Mutating an antibody Fv against an asparagus Myb-like protein

The target is a Myb-like domain-containing protein from Asparagus officinalis, and the sequence used here may be just one domain of it.

Target sequence: MVGSENRKRSSNQCKKRWESLLSDYKKITIWEASNSASAYGPYSSLKPGRRRKLHLPYSFDQQVFCSLDVVIKAQEARIASSATDID

The site is mostly helical and draws on two stretches of the target, from K26 to S38 and from I72 to D87, along with L54 and L56. The binder is an antibody Fv, with its heavy and light chains each numbered sequentially.

Starting design: VH: QVQLVQSGAEVRKPGASVKVSCKASGDLFIYALNSWVRQAPGQGLEWMGGIVTIFDITNYAQAFQGRVTITANESTSTAYMELSSLRSEDTAIYYCARISVASGSLAYWGAGTLVTVSS VL: DIQMTQSPSTLSASIGDRVTITCRASEGISNNLAWYQQKPGKAPKLLIYKASNLLSGAPSRFSGSGSGTDFTLTISSLQPDDFATYYCQQRYSAPWTFGGGTKLEIK

This is the structural model for those sequences.
Amino acid sequence: MVGSENRKRSSNQCKKRWESLLSDYKKITIWEASNSASAYGPYSSLKPGRRRKLHLPYSFDQQVFCSLDVVIKAQEARIASSATDID
Amino acid sequence: QVQLVQSGAEVRKPGASVKVSCKASGDLFIYALNSWVRQAPGQGLEWMGGIVTIFDITNYAQAFQGRVTITANESTSTAYMELSSLRSEDTAIYYCARISVASGSLAYWGAGTLVTVSS
Amino acid sequence: DIQMTQSPSTLSASIGDRVTITCRASEGISNNLAWYQQKPGKAPKLLIYKASNLLSGAPSRFSGSGSGTDFTLTISSLQPDDFATYYCQQRYSAPWTFGGGTKLEIK
């Protein structure tokens, strides 16, 4: 199928990439917070083969991770503030 | 808003088993790491064990190894703790708790489930 | 297993006092320490994580410090709402053990 060179990505494709990125971020942060990281080392020290066996992302750009981490932790801080109203 | 809703109080005889549930509600980013913490009357907090559902990993404190089974159903957002061979010393409030991404610590707690073991 | 030793076990103090509670780990845990506050009949509440980070919404009079094996929780000016039991917990290595607790009582 021959199309225009100016074809743009759909909003659905961008949403799928964002959701995949968040899913991978979630797996890494759970790994770091679990005792699995204390046994096998932090995500950054794992070779790709071991990452796959542990169901972790093959790779994750560190600057993207740090940017997401700031946003997600700010969001969670607001949620945790609401949770303090549990009686 | 996050809530951890635990099953109701239980009374058991020595030698029996008890299974306590903990259902997470709300739109939580990560809640795969569940911990169970108990507190006997007038005593401190005791970490019993936990599960990391996405890695299918469980860990138990030595004091409970062989008597405690912690499981989770990710599709229902529910964790379970089963304690067997109950003794009167197991009378306690049993809390479920989960980590938050921001803190890496137990930021979300259930209200607790009283388990009473009496003859 | 990493043992967490809290001291004192009970502390009597007056409103306005500066209060310090200590927690010592049996081996190095870097900054992987949390502090919880618990009032009678209620679940614990996370107060401080990673030794020194105050949870959003917690009163600014609370602070944490320390690294390695020795950690402190400080209340700069004690308020009526602060009378509770405080627990440290290490998050370095499973089992994620708690300290024995410090009950803070009104003098």

Every structure and outcome here is a prediction, and none rests on a binding measurement. Each round mutates the working design, the best so far, and is compared with it. At the outset, the Fv has no reliably modelled position on the target.

Round 1 tries heavy F29->S + A32->Y in CDR-H1, and predicted binding is unchanged. The pair removes one aromatic ring and adds another nearby, but the Fv's placement stays uncertain, so there are no contacts to compare. Neither mutation is kept.

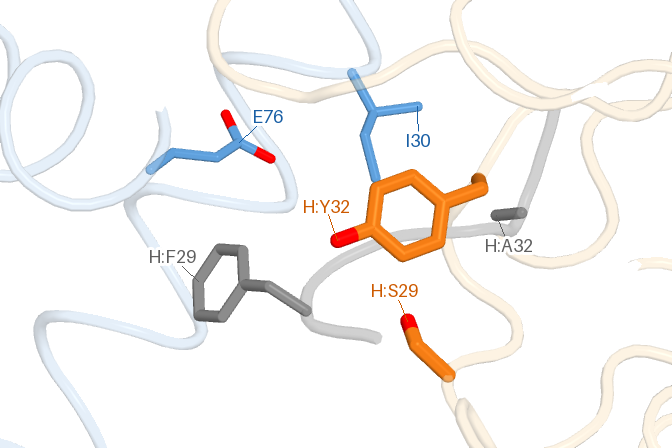
Heavy F29->S + A32->Y near target I30 and E76, with the old binder laid onto the new pose, old side chains gray, new ones orange and target residues blue. In every panel, a dashed line is a polar contact in that particular model; only those that persist from model to model count as bonds in the text.

Round 2 makes light A94->N + W96->L in CDR-L3. Predicted affinity stays about level. An added amide and a smaller hydrophobe leave the pose unresolved, and the starting sequence remains the working design.

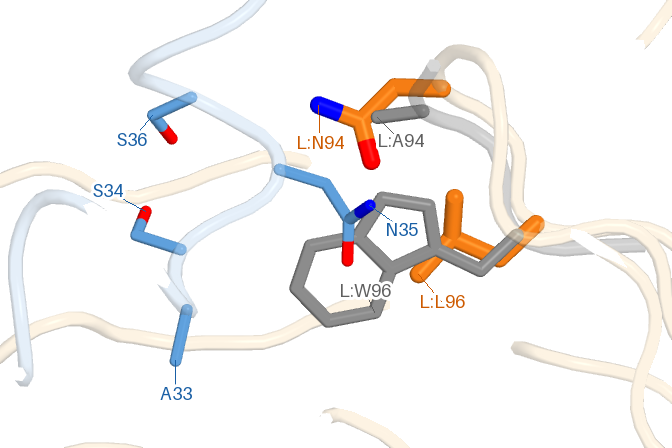
Light A94->N + W96->L with target A33, S34, N35 and S36.

In round 3, heavy I57->M in CDR-H2 makes no real difference to the modelled interaction. Methionine is longer and more flexible than isoleucine, but the Fv still finds no definite position. The mutation is not carried forward.

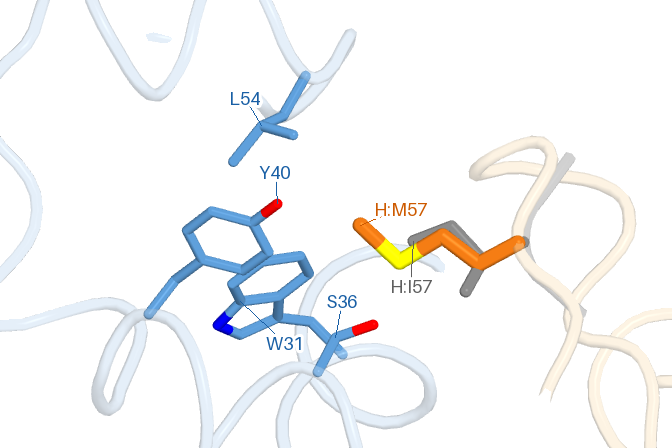
Heavy I57->M with target W31, S36, Y40 and L54.

Round 4 brings light Y92->I in CDR-L3, with neither a predicted gain nor a loss. The isoleucine only grazes target S38, which is probably too little contact to matter. Light Y92 stays.

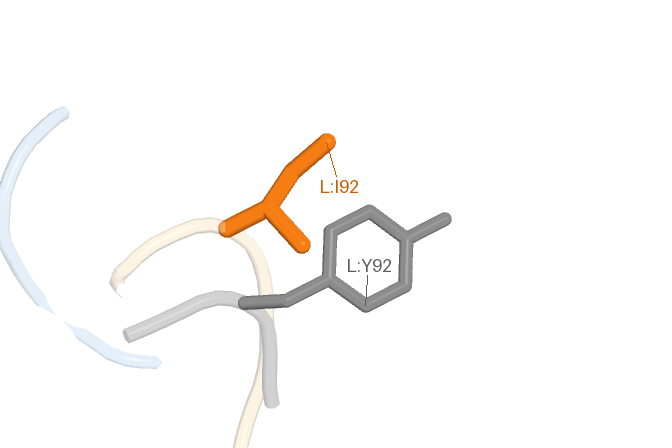
Light Y92->I, with no target residue near enough to draw.

Round 5 is heavy F55->I in CDR-H2, and predicted affinity is lower. A broad aromatic ring gives way to a smaller, branched side chain. Lost hydrophobic surface is a possible cause, but neither version has a dependable pose, so contacts cannot explain the result. Heavy F55 is retained.

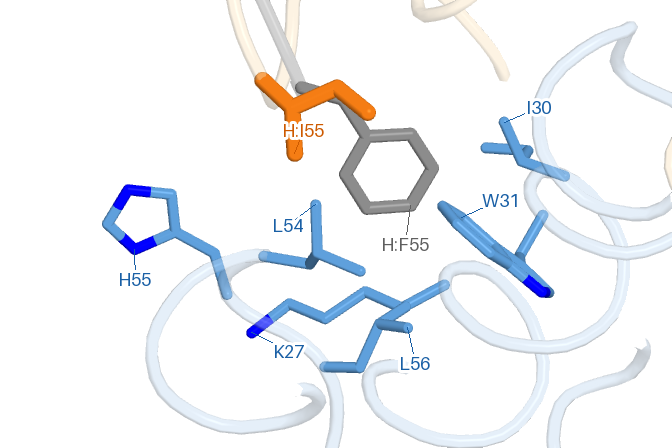
Heavy F55->I with target K27, I30, W31, L54, H55 and L56.

With light S56->Q in CDR-L2, round 6 leaves predicted binding where it was. The longer polar side chain does not settle the Fv on the target, and the mutation is dropped.

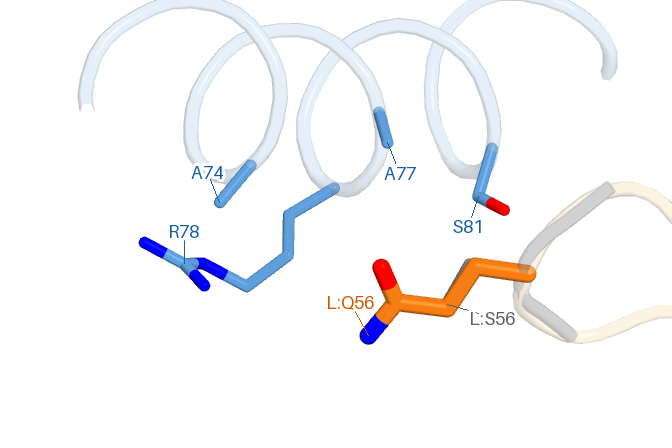
Light S56->Q with target A74, A77, R78 and S81.

Round 7 tests light S93->I in CDR-L3, and the modelled interaction is essentially the same. Trading a small hydroxyl side chain for a hydrophobic one leaves the placement in doubt. The working design is unaltered.

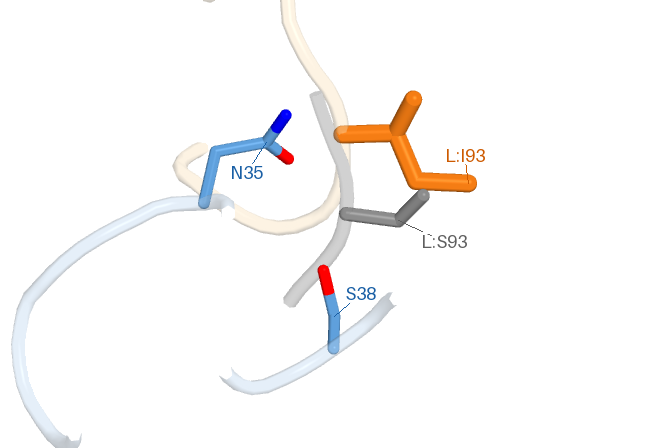
Light S93->I with target N35 and S38.

Round 8 combines heavy A102->T + Y108->F in CDR-H3. Predicted affinity hardly moves. Heavy T102 hydrogen bonds to target E76 through both its backbone and its hydroxyl, while heavy F108, lacking the tyrosine hydroxyl, makes no lasting contact. The two effects cannot be separated, and neither mutation is adopted.

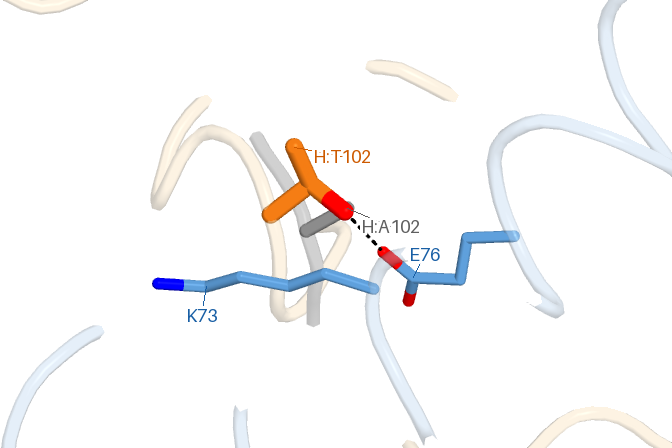
Heavy A102->T with target K73 and E76.

In round 9, heavy A102->W leaves predicted binding about the same. Even the largest side chain at this CDR-H3 position fails to define a pose, so the alanine stays.

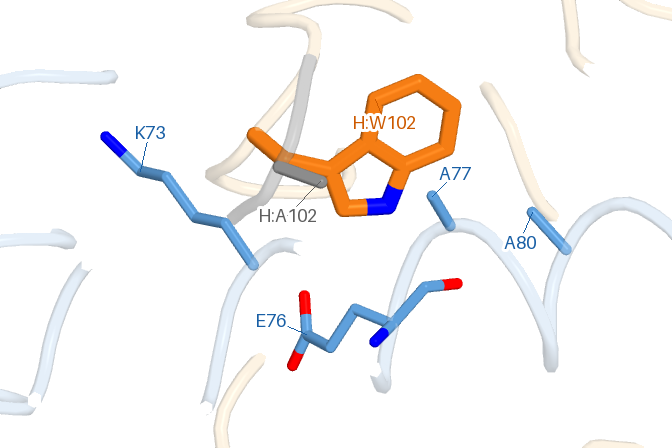
Heavy A102->W with target K73, E76, A77 and A80.

Round 10 makes heavy S103->F, also in CDR-H3, and the modelled interaction gets much stronger. Where the serine version had no settled pose, the new ring lies against target A77 and A80. These alanines are about a helical turn apart, and their short side chains plausibly leave a shallow, nonpolar patch that a flat ring can cover. That contact may be what fixes the Fv in place. The mutation enters the working design.

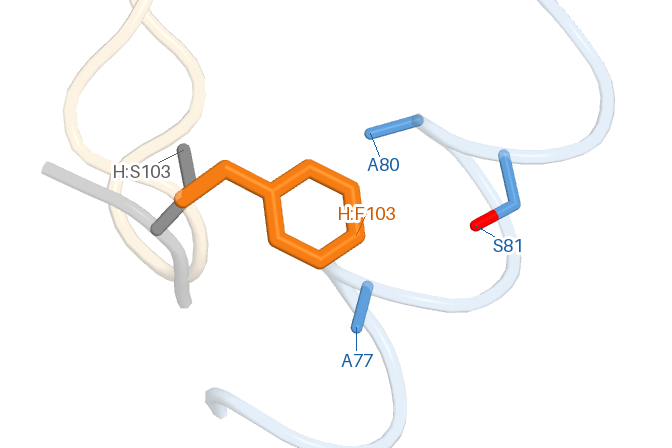
Heavy S103->F with target A77, A80 and S81.

Round 11 tries heavy Y108->S, which brings a large predicted loss. The CDR-H3 tyrosine rests against target I79, A80 and A83, and hydrogen bonds to target E76 and the backbone of A80. Serine keeps a hydroxyl but apparently lacks the reach, and it holds none of these contacts. Heavy L33 also loses target S34 and heavy V101 loses its backbone bond to target E76, although heavy F29 picks up target Y25. The tyrosine seems to support the wider pose, and it stays.

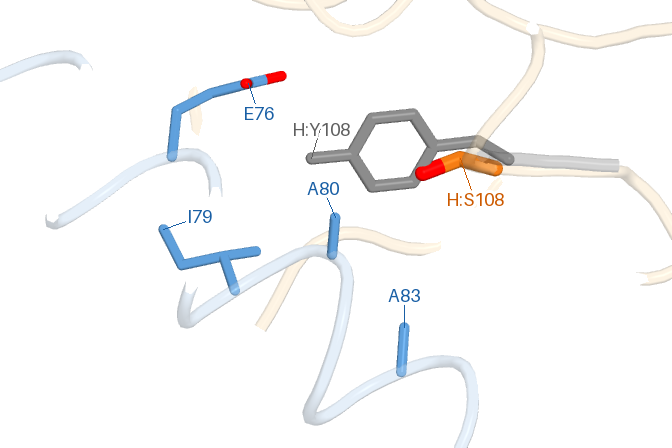
Heavy Y108->S with target E76, I79, A80 and A83.

Round 12 pairs heavy F29->Q + light R91->Y, and the modelled interface deteriorates sharply. Heavy F29 sits against target K26 and I72, whereas glutamine only brushes K26. In CDR-L3, light R91 hydrogen bonds to the backbone of target A33, and tyrosine finds no regular partner. A nonpolar contact and a polar one go together, so the loss cannot be assigned to either. Both mutations are discarded.

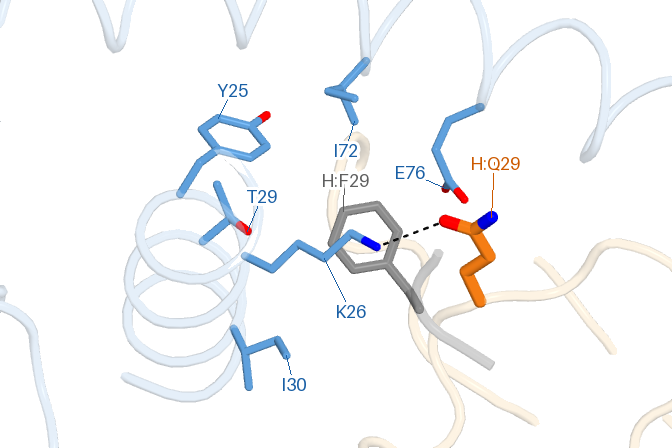
Heavy F29->Q with target Y25, K26, T29, I30, I72 and E76.

In round 13, heavy V101->F in CDR-H3 reduces predicted binding. The valine touches target T29 and A33 on one helix and K73 and E76 on the other. Phenylalanine keeps T29, A33 and the backbone bond to E76 and adds target I30, but it no longer nestles against K73 or E76. Heavy F29 also loses target I72. The ring is probably too bulky to sit between the helices as valine does, and valine is kept.

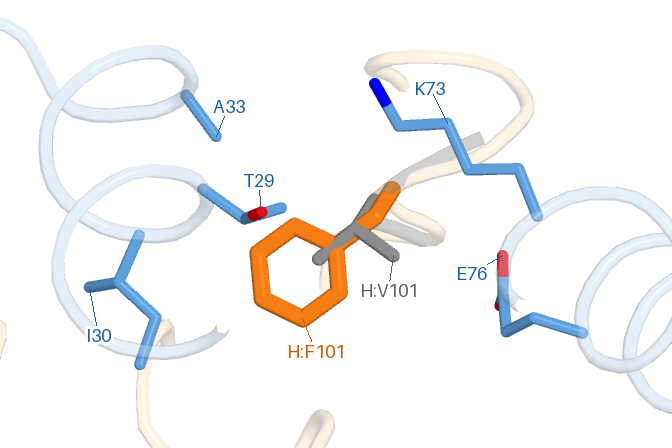
Heavy V101->F with target T29, I30, A33, K73 and E76.

Round 14 applies heavy I57->M + light W96->D. Predicted affinity is higher. Heavy I57 has no persistent contact, while methionine reaches target S36. Light W96 leans on target N35, and aspartate replaces that contact with a hydrogen bond, a natural match for an asparagine amide. Elsewhere, framework residue light K45 gains a bond to the backbone of target T84, and heavy V101 loses target A33. The methionine was neutral in round 3, but that Fv had no settled pose, so neither mutation can take sole credit. Both join the working design.

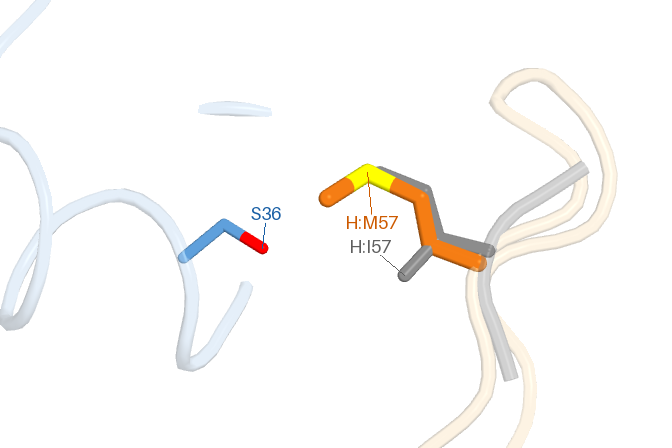
Heavy I57->M with target S36.

Round 15 tests heavy F29->G + light S93->V, and the modelled interaction gets weaker. Glycine gives up the ring's contacts with target K26 and I30, while light 93 merely shifts a glancing contact from target S38 to N35. Heavy Y31 moves onto target I30, and light K45 loses its bond to target T84. The missing ring is a likely cause, though the pairing prevents a firm conclusion. The pair is rejected.

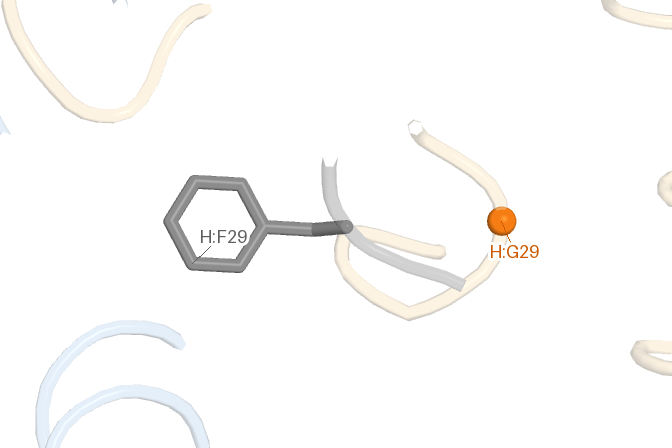
Heavy F29->G, with the old binder laid onto the new pose and no target residue close enough to show.

With light Y92->P in round 16, the modelled interface improves. The tyrosine's contribution is a backbone hydrogen bond to target S38. With proline, the backbone bonds to target N35 instead, and the ring rests against S38. Proline restricts the backbone and may hold CDR-L3 in a shape that suits this polar stretch, something the isoleucine of round 4 would not do, although that was tried on a different background. The proline is carried forward.

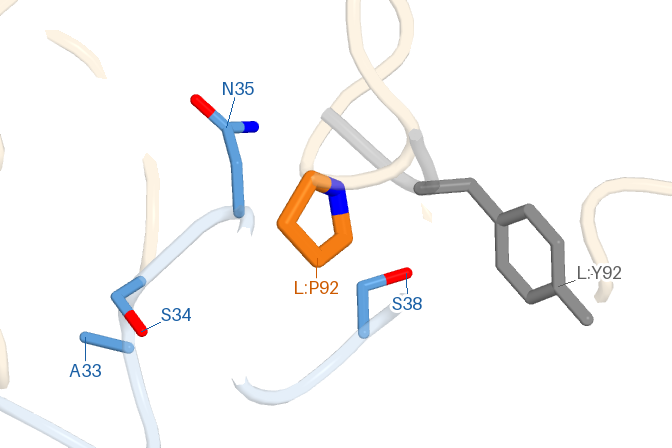
Light Y92->P with target A33, S34, N35 and S38.

Round 17 is heavy F29->W, and predicted binding is about unchanged. Tryptophan covers the same target residues as phenylalanine, K26, T29, I30 and I72, while light K45 loses its bond to target T84. Either aromatic ring appears to serve, with no benefit from the extra size. Heavy F29 remains.

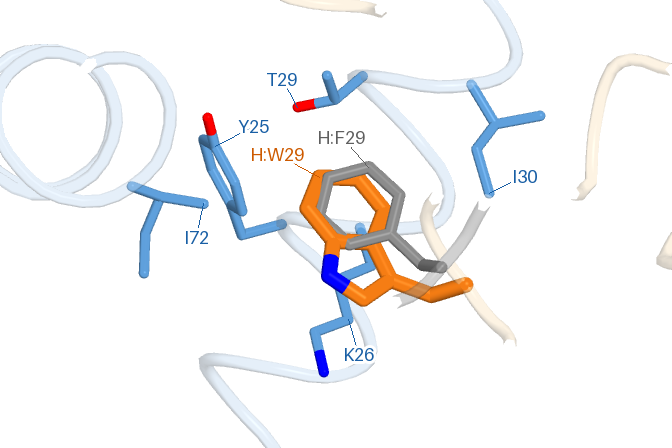
Heavy F29->W with target Y25, K26, T29, I30 and I72.

Round 18 makes heavy L28->I + A102->S, with no clear shift in predicted affinity. In CDR-H1, isoleucine loses the leucine's contact with target I79. Heavy A102 lies against target K73 and A77, with a backbone bond to E76. Serine keeps that bond and the A77 contact, and adds hydrogen bonds to E76 and the backbones of K73 and A77. Heavy D27 gains a salt bridge with target K26, but heavy V101 loses its backbone bond to target E76. Gains and losses may cancel, and neither mutation is kept.

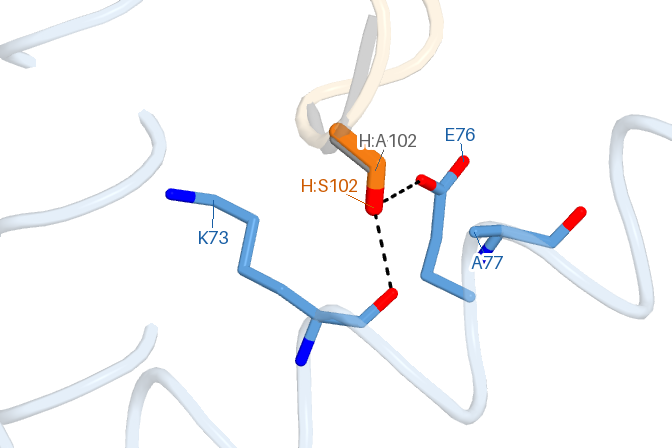
Heavy A102->S with target K73, E76 and A77.

The best design overall comes from round 16 and carries heavy I57->M + S103->F and light Y92->P + W96->D. Its predicted affinity is far higher than that of the start, and its interface is modelled with confidence.

Final design: VH: QVQLVQSGAEVRKPGASVKVSCKASGDLFIYALNSWVRQAPGQGLEWMGGIVTIFDMTNYAQAFQGRVTITANESTSTAYMELSSLRSEDTAIYYCARISVAFGSLAYWGAGTLVTVSS VL: DIQMTQSPSTLSASIGDRVTITCRASEGISNNLAWYQQKPGKAPKLLIYKASNLLSGAPSRFSGSGSGTDFTLTISSLQPDDFATYYCQQRPSAPDTFGGGTKLEIK

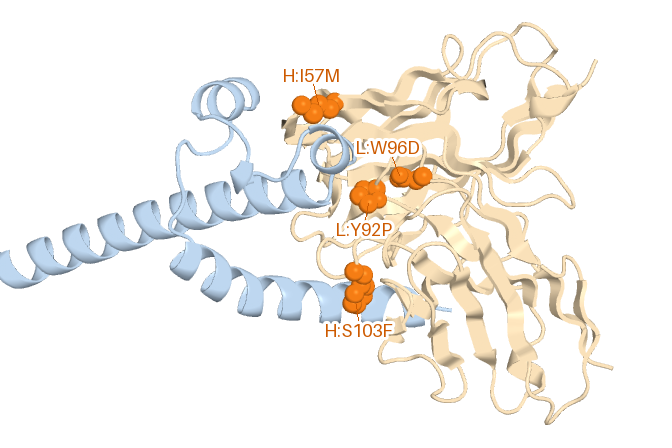
The whole final complex, with the target pale blue, the binder pale orange and the side chains that differ from the start as orange spheres.

The predictions favor a binder that lays aromatic rings on the target helix running from I72 to A83. Heavy F103 covers target A77 and A80, and heavy Y108 covers I79, A80 and A83 while hydrogen bonding to E76. Target E76 is the polar hub, also bonding to heavy S100 and the backbones of heavy V101 and A102. Heavy 101 does better with compact valine than with phenylalanine, and heavy 102 appears to tolerate alanine or serine.

Around target I30, the models favor large hydrophobic side chains. Heavy 29 takes phenylalanine or tryptophan against target K26, T29, I30 and I72. In the final model, heavy F55 meets target I30, W31 and L56, which may explain why isoleucine fared worse there, and heavy M57 lies against target W31 and L54. The target stretch from A33 to S38 suits polar partners and a restrained loop: light R91 bonds to the A33 backbone, while light D96 and the backbone of light P92 bond to N35.

The predictions argue against serine at heavy 108, isoleucine at heavy 55 and phenylalanine at heavy 101. Removing the ring at heavy 29 or replacing light R91 also looks risky once the pose is established, though the evidence comes only from paired mutations. Extra hydrogen bonds from heavy 102 to target E76, also tried only in pairs, came with no net predicted gain.